A leucine at the start of a helix offered both a hydrophobic side chain and an accessible backbone at this site on the target, a protein adenylyltransferase. Its designed partner was a helical minibinder of 82 residues.

Target sequence: MELEEIINILKQVNNEVKQRYKAKVKGIFGSYVRGEEHAGSDIDVLVEFEKGANLLHFVGLSLFLEEKIGIKVDVVPFDTIRKEIKEQVFKEAVYL

Starting binder sequence: MSRRERRRRYLARSRARLAYYLARGGERDPPMGRAARRMLANTIRNGALRDPEVAAVLRALWERFPDFFEQALREYVPELVQ

Predicted structure:
């Protein structure tokens, strides 16, 4: 699946993501953005959660996006990015 | 697949995915652990435990990660810990 197809799917579902999971998909980063992905690679998805988001929202979003994209998804809340890689992640991310 | 079987599979997948994040969020990824504890507290406050199947998932995770659950309750839901 091409990066553009993944971005388009994420754009299409973002309203449902907000409604069902109290979240907004901000972008993708990591190996898929750098063109370094291989079979079995997770796609790293940068997500902003609303204040009241709970564990079911968090894990449910991961499973929902995986179903829509057909690739395993690692949901990364933007406020959990380790400072050692934060600048690189925000610079390389493809934002919706 | 029946609706009941689809929900059971979803809950099993949810438990496995949460276990992955909780294990990762301990010593190896403290910021993820802090976010997960906050989200656990929100799970309790939002009334998600009224669903007995959700409660069963969280109870199973509590058995595997007792320190995580105790810390989250003490920090965010102190009225339950006393």
């Amino acid at each position: 699946m091409e990066l553009e197809e993944i971005i388009n799917i994420l754009k299409q579902v973002n309203n449902e993501v907000k409604q069902r999971y109290k979240a907004k998909v901000k972008g993708i980063f990591g190996s898929y953005v750098r063109g370094e992905e291989h079979a079995g690679s997770d796609i790293d998805v940068l997500v902003e959660f609303e204040k009241g988001a709970n564990l079911l929202h968090f894990v449910g979003l991961s499973l929902f996006l995986e179903e829509k994209i057909g690739i395993k998804v690692d949901v990364v809340p933007f406020d959990t990015i380790r400072k050692e890689i934060k600048e690189q992640v925000f610079k390389e991310a493809v934002y919706l | 697949m029946s609706r009941r079987e689809r929900r059971r599979r979803y809950l099993a997948r949810s438990r496995a995915r949460l276990a992955y994040y909780l294990a990762r969020g301990g010593e190896r990824d403290p910021p993820m652990g802090r976010a997960a504890r906050r989200m656990l507290a929100n799970t309790i406050r939002n009334g998600a435990l009224r669903d007995p199947e959700v409660a069963a998932v969280l109870r199973a995770l509590w058995e595997r990660f007792p320190d995580f659950f105790e810390q989250a309750l003490r920090e965010y839901v102190p009225e339950l810990v006393q």

That leucine, target Leu55, followed a loop running from Lys51 to Asn54. All structures and binding changes described here were computed by a prediction model, and none was measured.

## Round 1: Asn46

The edit p.Asn46Asp changed a residue of binder helix 2 that hydrogen-bonded to the backbone of target Gly52. The modelled interaction became far stronger, and the edit was carried forward. Asp46 bonded to target Asn54 instead, while binder Met39 gained contact with target Ala53. A negative charge probably suited this spot near the partially positive start of the target helix.

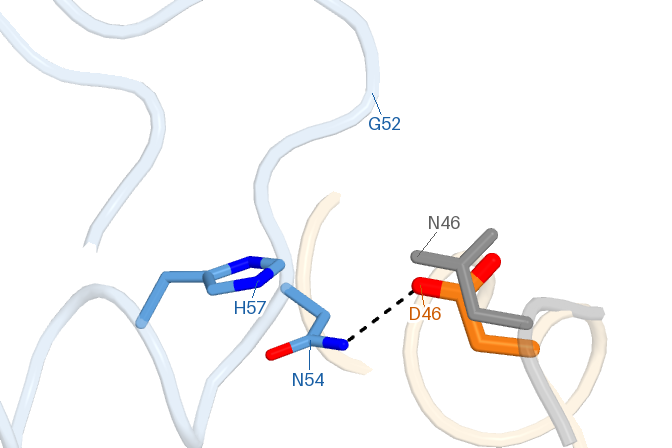
The edit p.Asn46Asp, with the old side chain gray, the new one orange, and target Gly52, Asn54 and His57 blue. Here and below, any dashes link polar atoms that lie close in one sampled model; the discussion ignores those that don't recur across predictions.

## Round 2: Asn42

Binder Asn42 lay along the target loop, hydrogen-bonding to the backbone of Lys51 and Ala53. With p.Asn42Trp, the modelled interaction was much weaker than in the best design so far. Tryptophan still touched target Gly52 and Asn54 but lost those bonds, suggesting that bulk could not replace a polar fit.

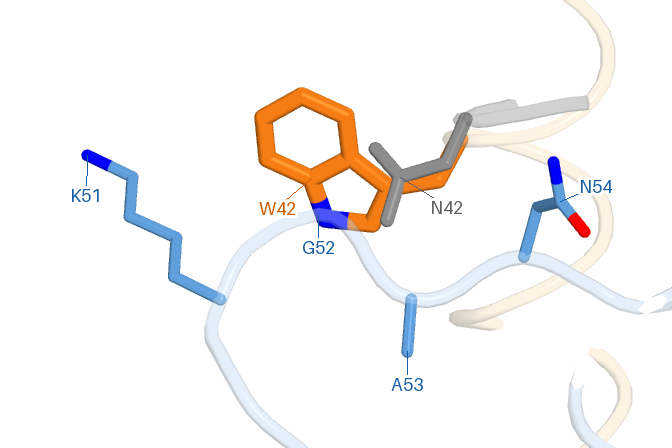
The edit p.Asn42Trp beside target Lys51 to Asn54.

## Round 3: Thr43

The edit p.Thr43Gln lengthened a binder helix 2 side chain that hydrogen-bonded to the backbone of target Leu55. Predicted binding weakened sharply. Glutamine bonded to the backbone of target Leu55 and Leu56 and rested against Asn54 and Leu56, so the contacts alone did not explain the loss. Its length may have been hard to accommodate.

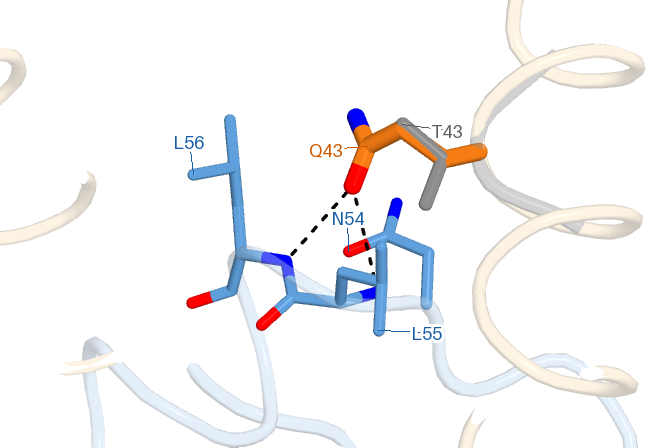
The edit p.Thr43Gln with target Asn54, Leu55 and Leu56.

## Round 4: Asp46

Binder Asp46, hydrogen-bonded to target Asn54, was shortened by p.Asp46Ala. A far weaker modelled interaction followed. Alanine only grazed Asn54, and the missing carboxylate was the likely cause.

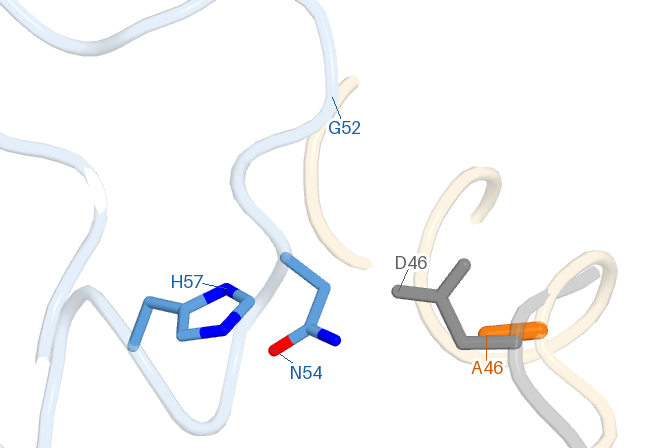
The edit p.Asp46Ala near target Gly52, Asn54 and His57.

## Round 5: Ser14

In binder helix 1, p.Ser14Val replaced a serine resting on target Val59. The modelled interaction was essentially unchanged. Valine kept that contact and binder Arg17 gained one with target Leu63, but the extra hydrophobic surface apparently added little. Serine was retained.

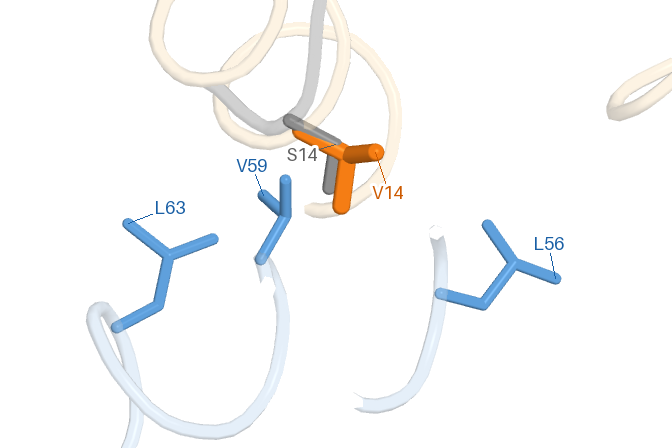
The edit p.Ser14Val with target Leu56, Val59 and Leu63.

## Round 6: Met39

Binder Met39 nestled among target Phe49, Ala53, Asn54, Leu55 and Phe58, with a backbone-to-backbone hydrogen bond to Leu55. The edit p.Met39Phe weakened the modelled interaction. Phenylalanine preserved all these contacts and also reached target Pro77, but flexible methionine perhaps fitted the hollow better than a rigid ring.

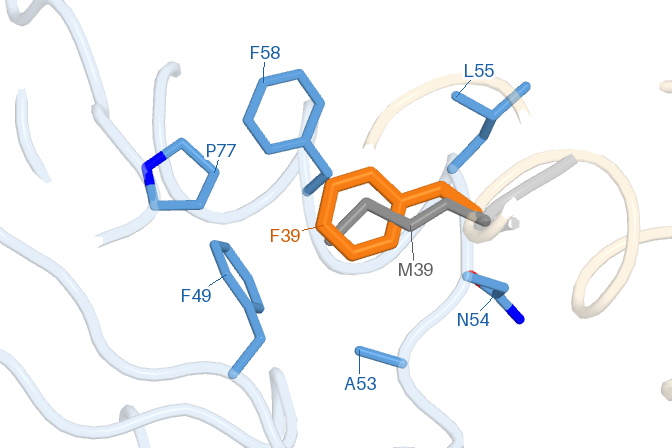
The edit p.Met39Phe among target Phe49, Leu55, Phe58 and Pro77.

## Round 7: Arg13

The edit p.Arg13Lys altered a binder helix 1 residue lying against target Leu63. Predicted binding held steady, and arginine stayed. Lysine made the same contact, presumably because either residue could supply a stretch of hydrocarbon chain.

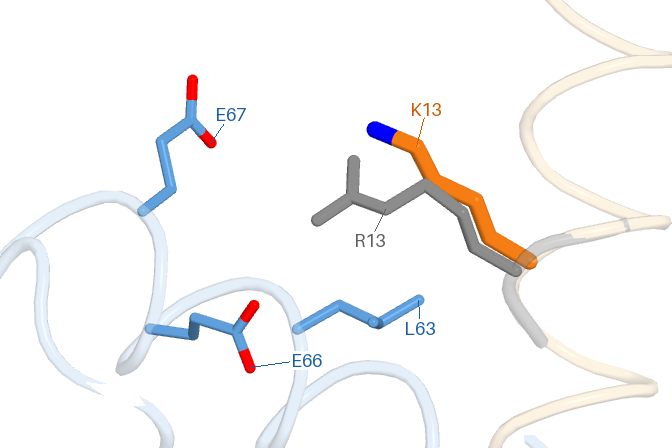
The edit p.Arg13Lys near target Leu63, Glu66 and Glu67.

## Round 8: Leu40

Leu40, in binder helix 2, leaned on target Leu55 before the edit p.Leu40Pro. The modelled interaction became far weaker, and the binder could not be placed reliably. Proline lacks a backbone amide hydrogen and probably disturbed the helix, besides removing leucine's packing surface.

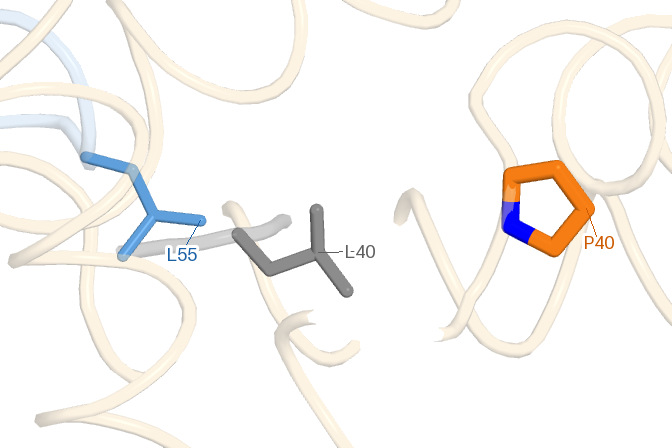
The edit p.Leu40Pro, overlaid on the earlier pose beside target Leu55.

## Round 9: Arg17

Binder Arg17 touched target Val59, hydrogen-bonded to Ser62 and formed a salt bridge with Glu66. After p.Arg17Gln, the modelled interaction was weaker. Glutamine kept only the Val59 contact, and binder Met32 parted from target Phe58. Arginine's reach and positive charge probably suited this partly acidic face of the target helix.

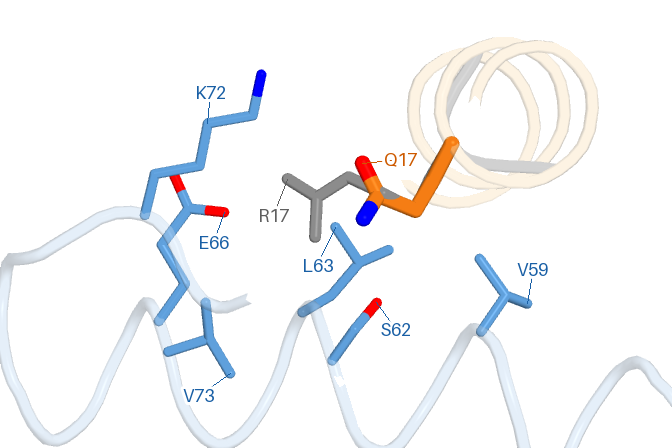
The edit p.Arg17Gln facing target Val59, Ser62 and Glu66.

## Round 10: Thr43

The edit p.Thr43Val put a methyl group in place of the hydroxyl of binder Thr43, which bonded to the backbone of target Leu55. Predicted binding fell steeply, leaving no trustworthy arrangement to inspect. Since valine is close to threonine in shape, this result and that of glutamine suggested a need for both compactness and hydrogen bonding.

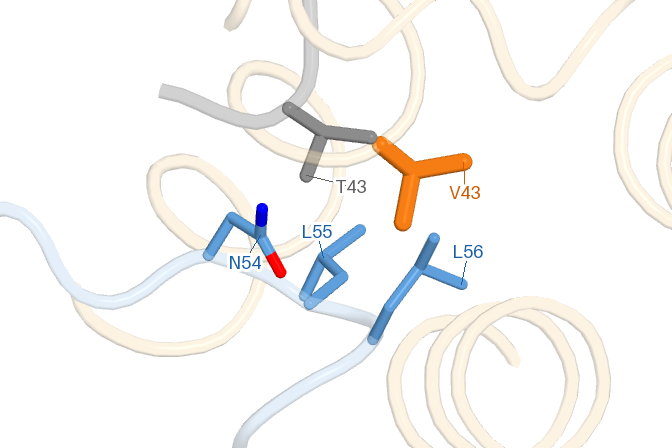
The edit p.Thr43Val, overlaid on the earlier pose with target Asn54 to Leu56.

## Round 11: Asp46

With p.Asp46His, a ring replaced the binder carboxylate that bonded to target Asn54. The modelled interaction weakened greatly, and its geometry was uncertain. Asparagine, alanine and histidine all trailed aspartate, consistent with a preference for a small, negatively charged group.

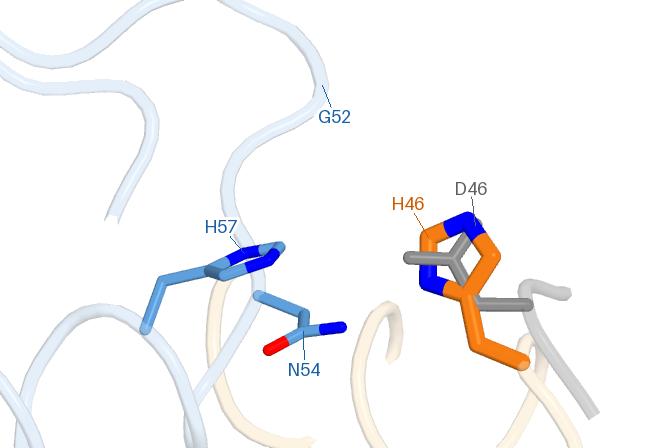
The edit p.Asp46His, overlaid on the earlier pose near target Gly52, Asn54 and His57.

## Round 12: Arg45

The edit p.Arg45Thr changed a binder helix 2 residue with no persistent target contact. The result was a weaker modelled interaction. Threonine made no lasting contact either, leaving the loss unexplained, although its lower tendency to form helices may have contributed.

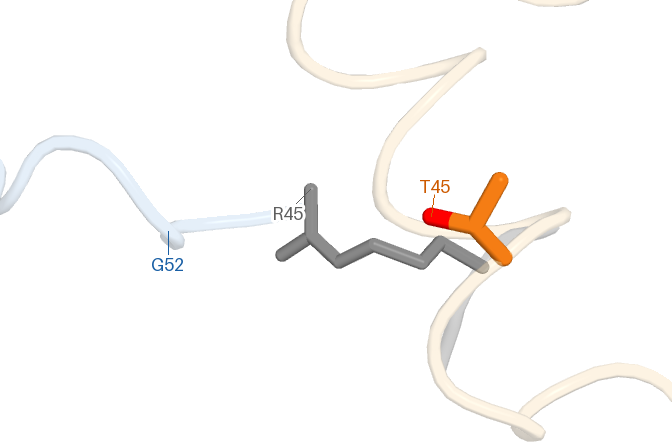
The edit p.Arg45Thr near target Gly52.

## Round 13: Leu58

In binder helix 3, p.Leu58Phe enlarged a residue that only brushed target Leu55. The modelled interaction grew stronger, and this variant, which also carried Asp46, became the best design so far. The ring settled against target Leu55 and Leu56, while binder Val54 drew away from Leu56. The larger side chain probably covered a hydrophobic patch that leucine scarcely reached.

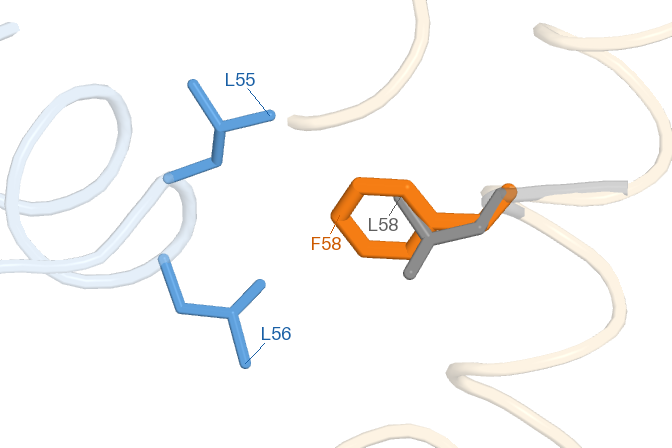
The edit p.Leu58Phe beside target Leu55 and Leu56.

## Round 14: Met32

Met32, in binder helix 2, lay across target Phe58, Pro77 and Thr80. The edit p.Met32Ser left the modelled interaction far weaker than in the best design so far. Serine merely skimmed target Phe58, Asp74 and Val75, and the binder shifted. Among other changes, hydrogen bonds from binder Tyr21 to target Asp74 and from binder Asn42 to target Lys51 disappeared. The long hydrophobic side chain had likely helped hold the binder in position.

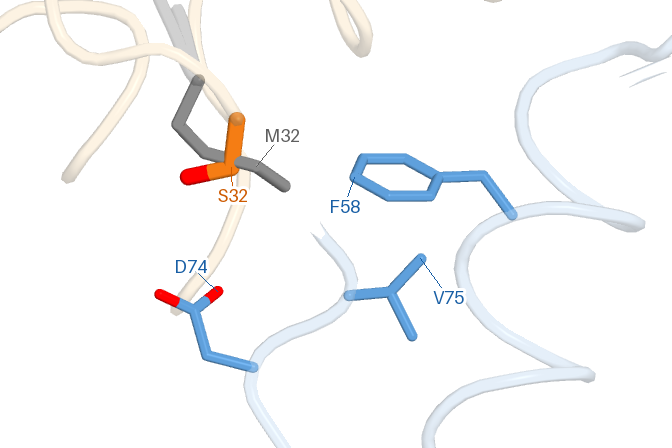
The edit p.Met32Ser with target Phe58, Asp74 and Val75, the earlier binder overlaid on the variant's pose.

## Round 15: Val54

The edit p.Val54Ile extended a binder helix 3 residue that now hardly reached target Leu56. It made no appreciable difference to predicted binding and was not kept. Isoleucine did pack against Leu56, perhaps redundantly, since binder Phe58 already lay there.

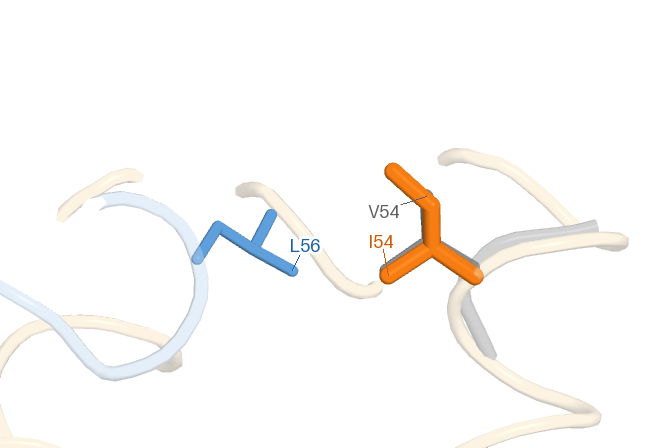
The edit p.Val54Ile beside target Leu56.

## Round 16: Pro31

Early in binder helix 2, Pro31 rested on target Thr80. The modelled interaction weakened with p.Pro31Ile. Isoleucine touched target Thr80 and Ile81, binder Tyr20 met target Lys72, and binder Tyr21 traded its bond to target Asp74 for bonds to Ser62 and the Val73 backbone. These contacts gave no clear explanation, but proline may have helped shape the start of the helix.

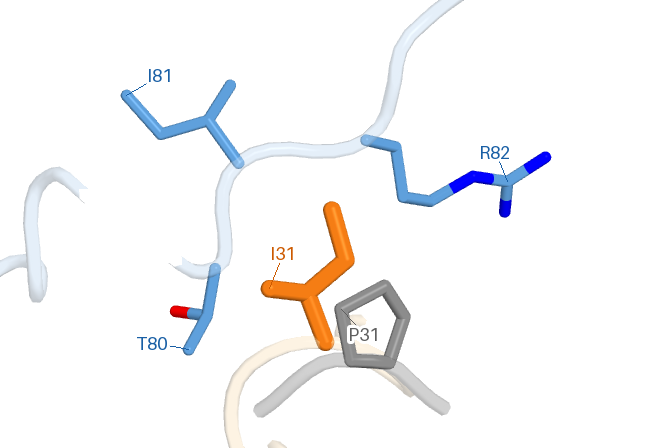
The edit p.Pro31Ile with target Thr80, Ile81 and Arg82.

## Round 17: Tyr20

The edit p.Tyr20Leu replaced a binder helix 1 residue in glancing contact with target Asp42 and Asp74. Predicted binding stayed about level, and tyrosine was retained. Leucine found no regular partner, though binder Arg17 gained a bond to the backbone of target Val73. Position 20 appeared peripheral.

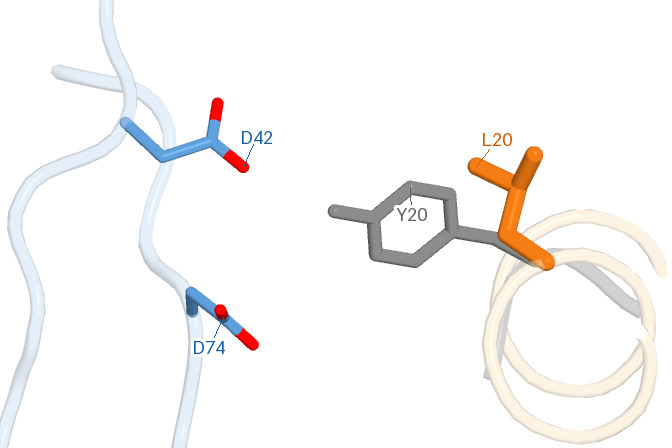
The edit p.Tyr20Leu near target Asp42 and Asp74.

## Round 18: Tyr21

Binder Tyr21 lay against target Phe58 and hydrogen-bonded to Asp74 and the Val75 backbone. After p.Tyr21Thr, the modelled interaction was much the same, and the edit was not adopted. Threonine kept only the Phe58 contact. Binder Arg17 now touched target Ser62 without bonding to it and bonded to the Val73 backbone instead. Either this compensated, or tyrosine's bonds had contributed little.

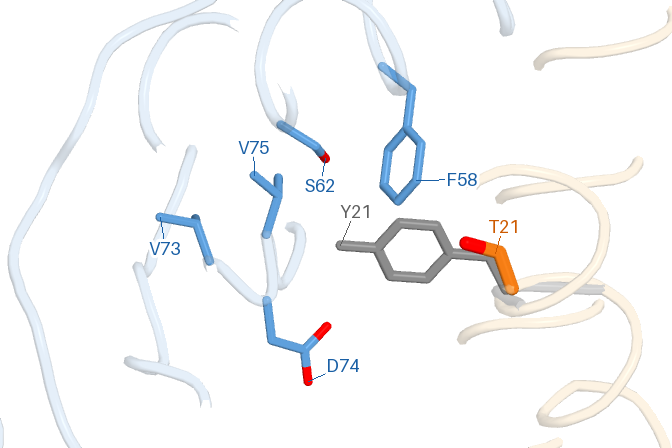
The edit p.Tyr21Thr with target Phe58, Ser62 and Val73 to Val75.

## What the predictions favored

The best design overall came from round 13 and combined p.Asn46Asp with p.Leu58Phe. Its interface was confidently predicted, and its modelled interaction was far stronger than that of the starting binder.

Final binder sequence: MSRRERRRRYLARSRARLAYYLARGGERDPPMGRAARRMLANTIRDGALRDPEVAAVFRALWERFPDFFEQALREYVPELVQ

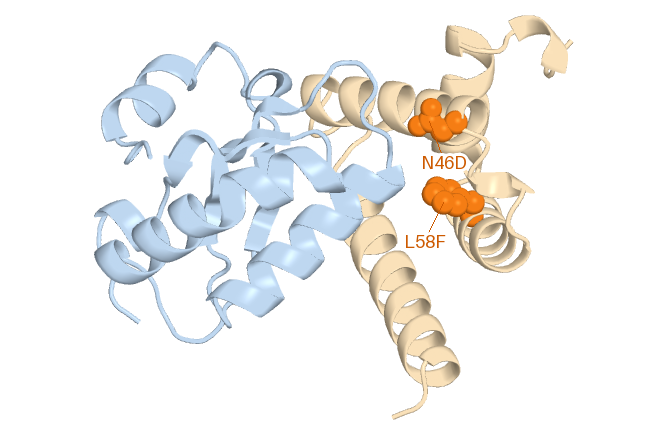
The final complex, with the target pale blue, the binder pale orange, and binder Asp46 and Phe58 as orange spheres.

The predictions favored short polar side chains along the target loop leading into Leu55: an amide at binder position 42, a hydroxyl at 43 and a carboxylate at 46. Beside these, they favored flexible hydrophobic residues, binder Met32 and Met39, around target Phe58, and an aromatic ring at binder position 58 over target Leu55 and Leu56. Binder Leu40 added packing against target Leu55, and a long positive side chain at binder position 17 suited target Ser62 and Glu66.

Binder positions 13, 14, 20, 21 and 54 tolerated the substitutions tried, whereas Pro31 and Arg45 were preferred to their replacements. For predicted binding, the changes to avoid were bulky or nonpolar residues at the polar loop contacts, a ring at binder position 39, a small polar residue at 32, and proline in the middle of helix 2.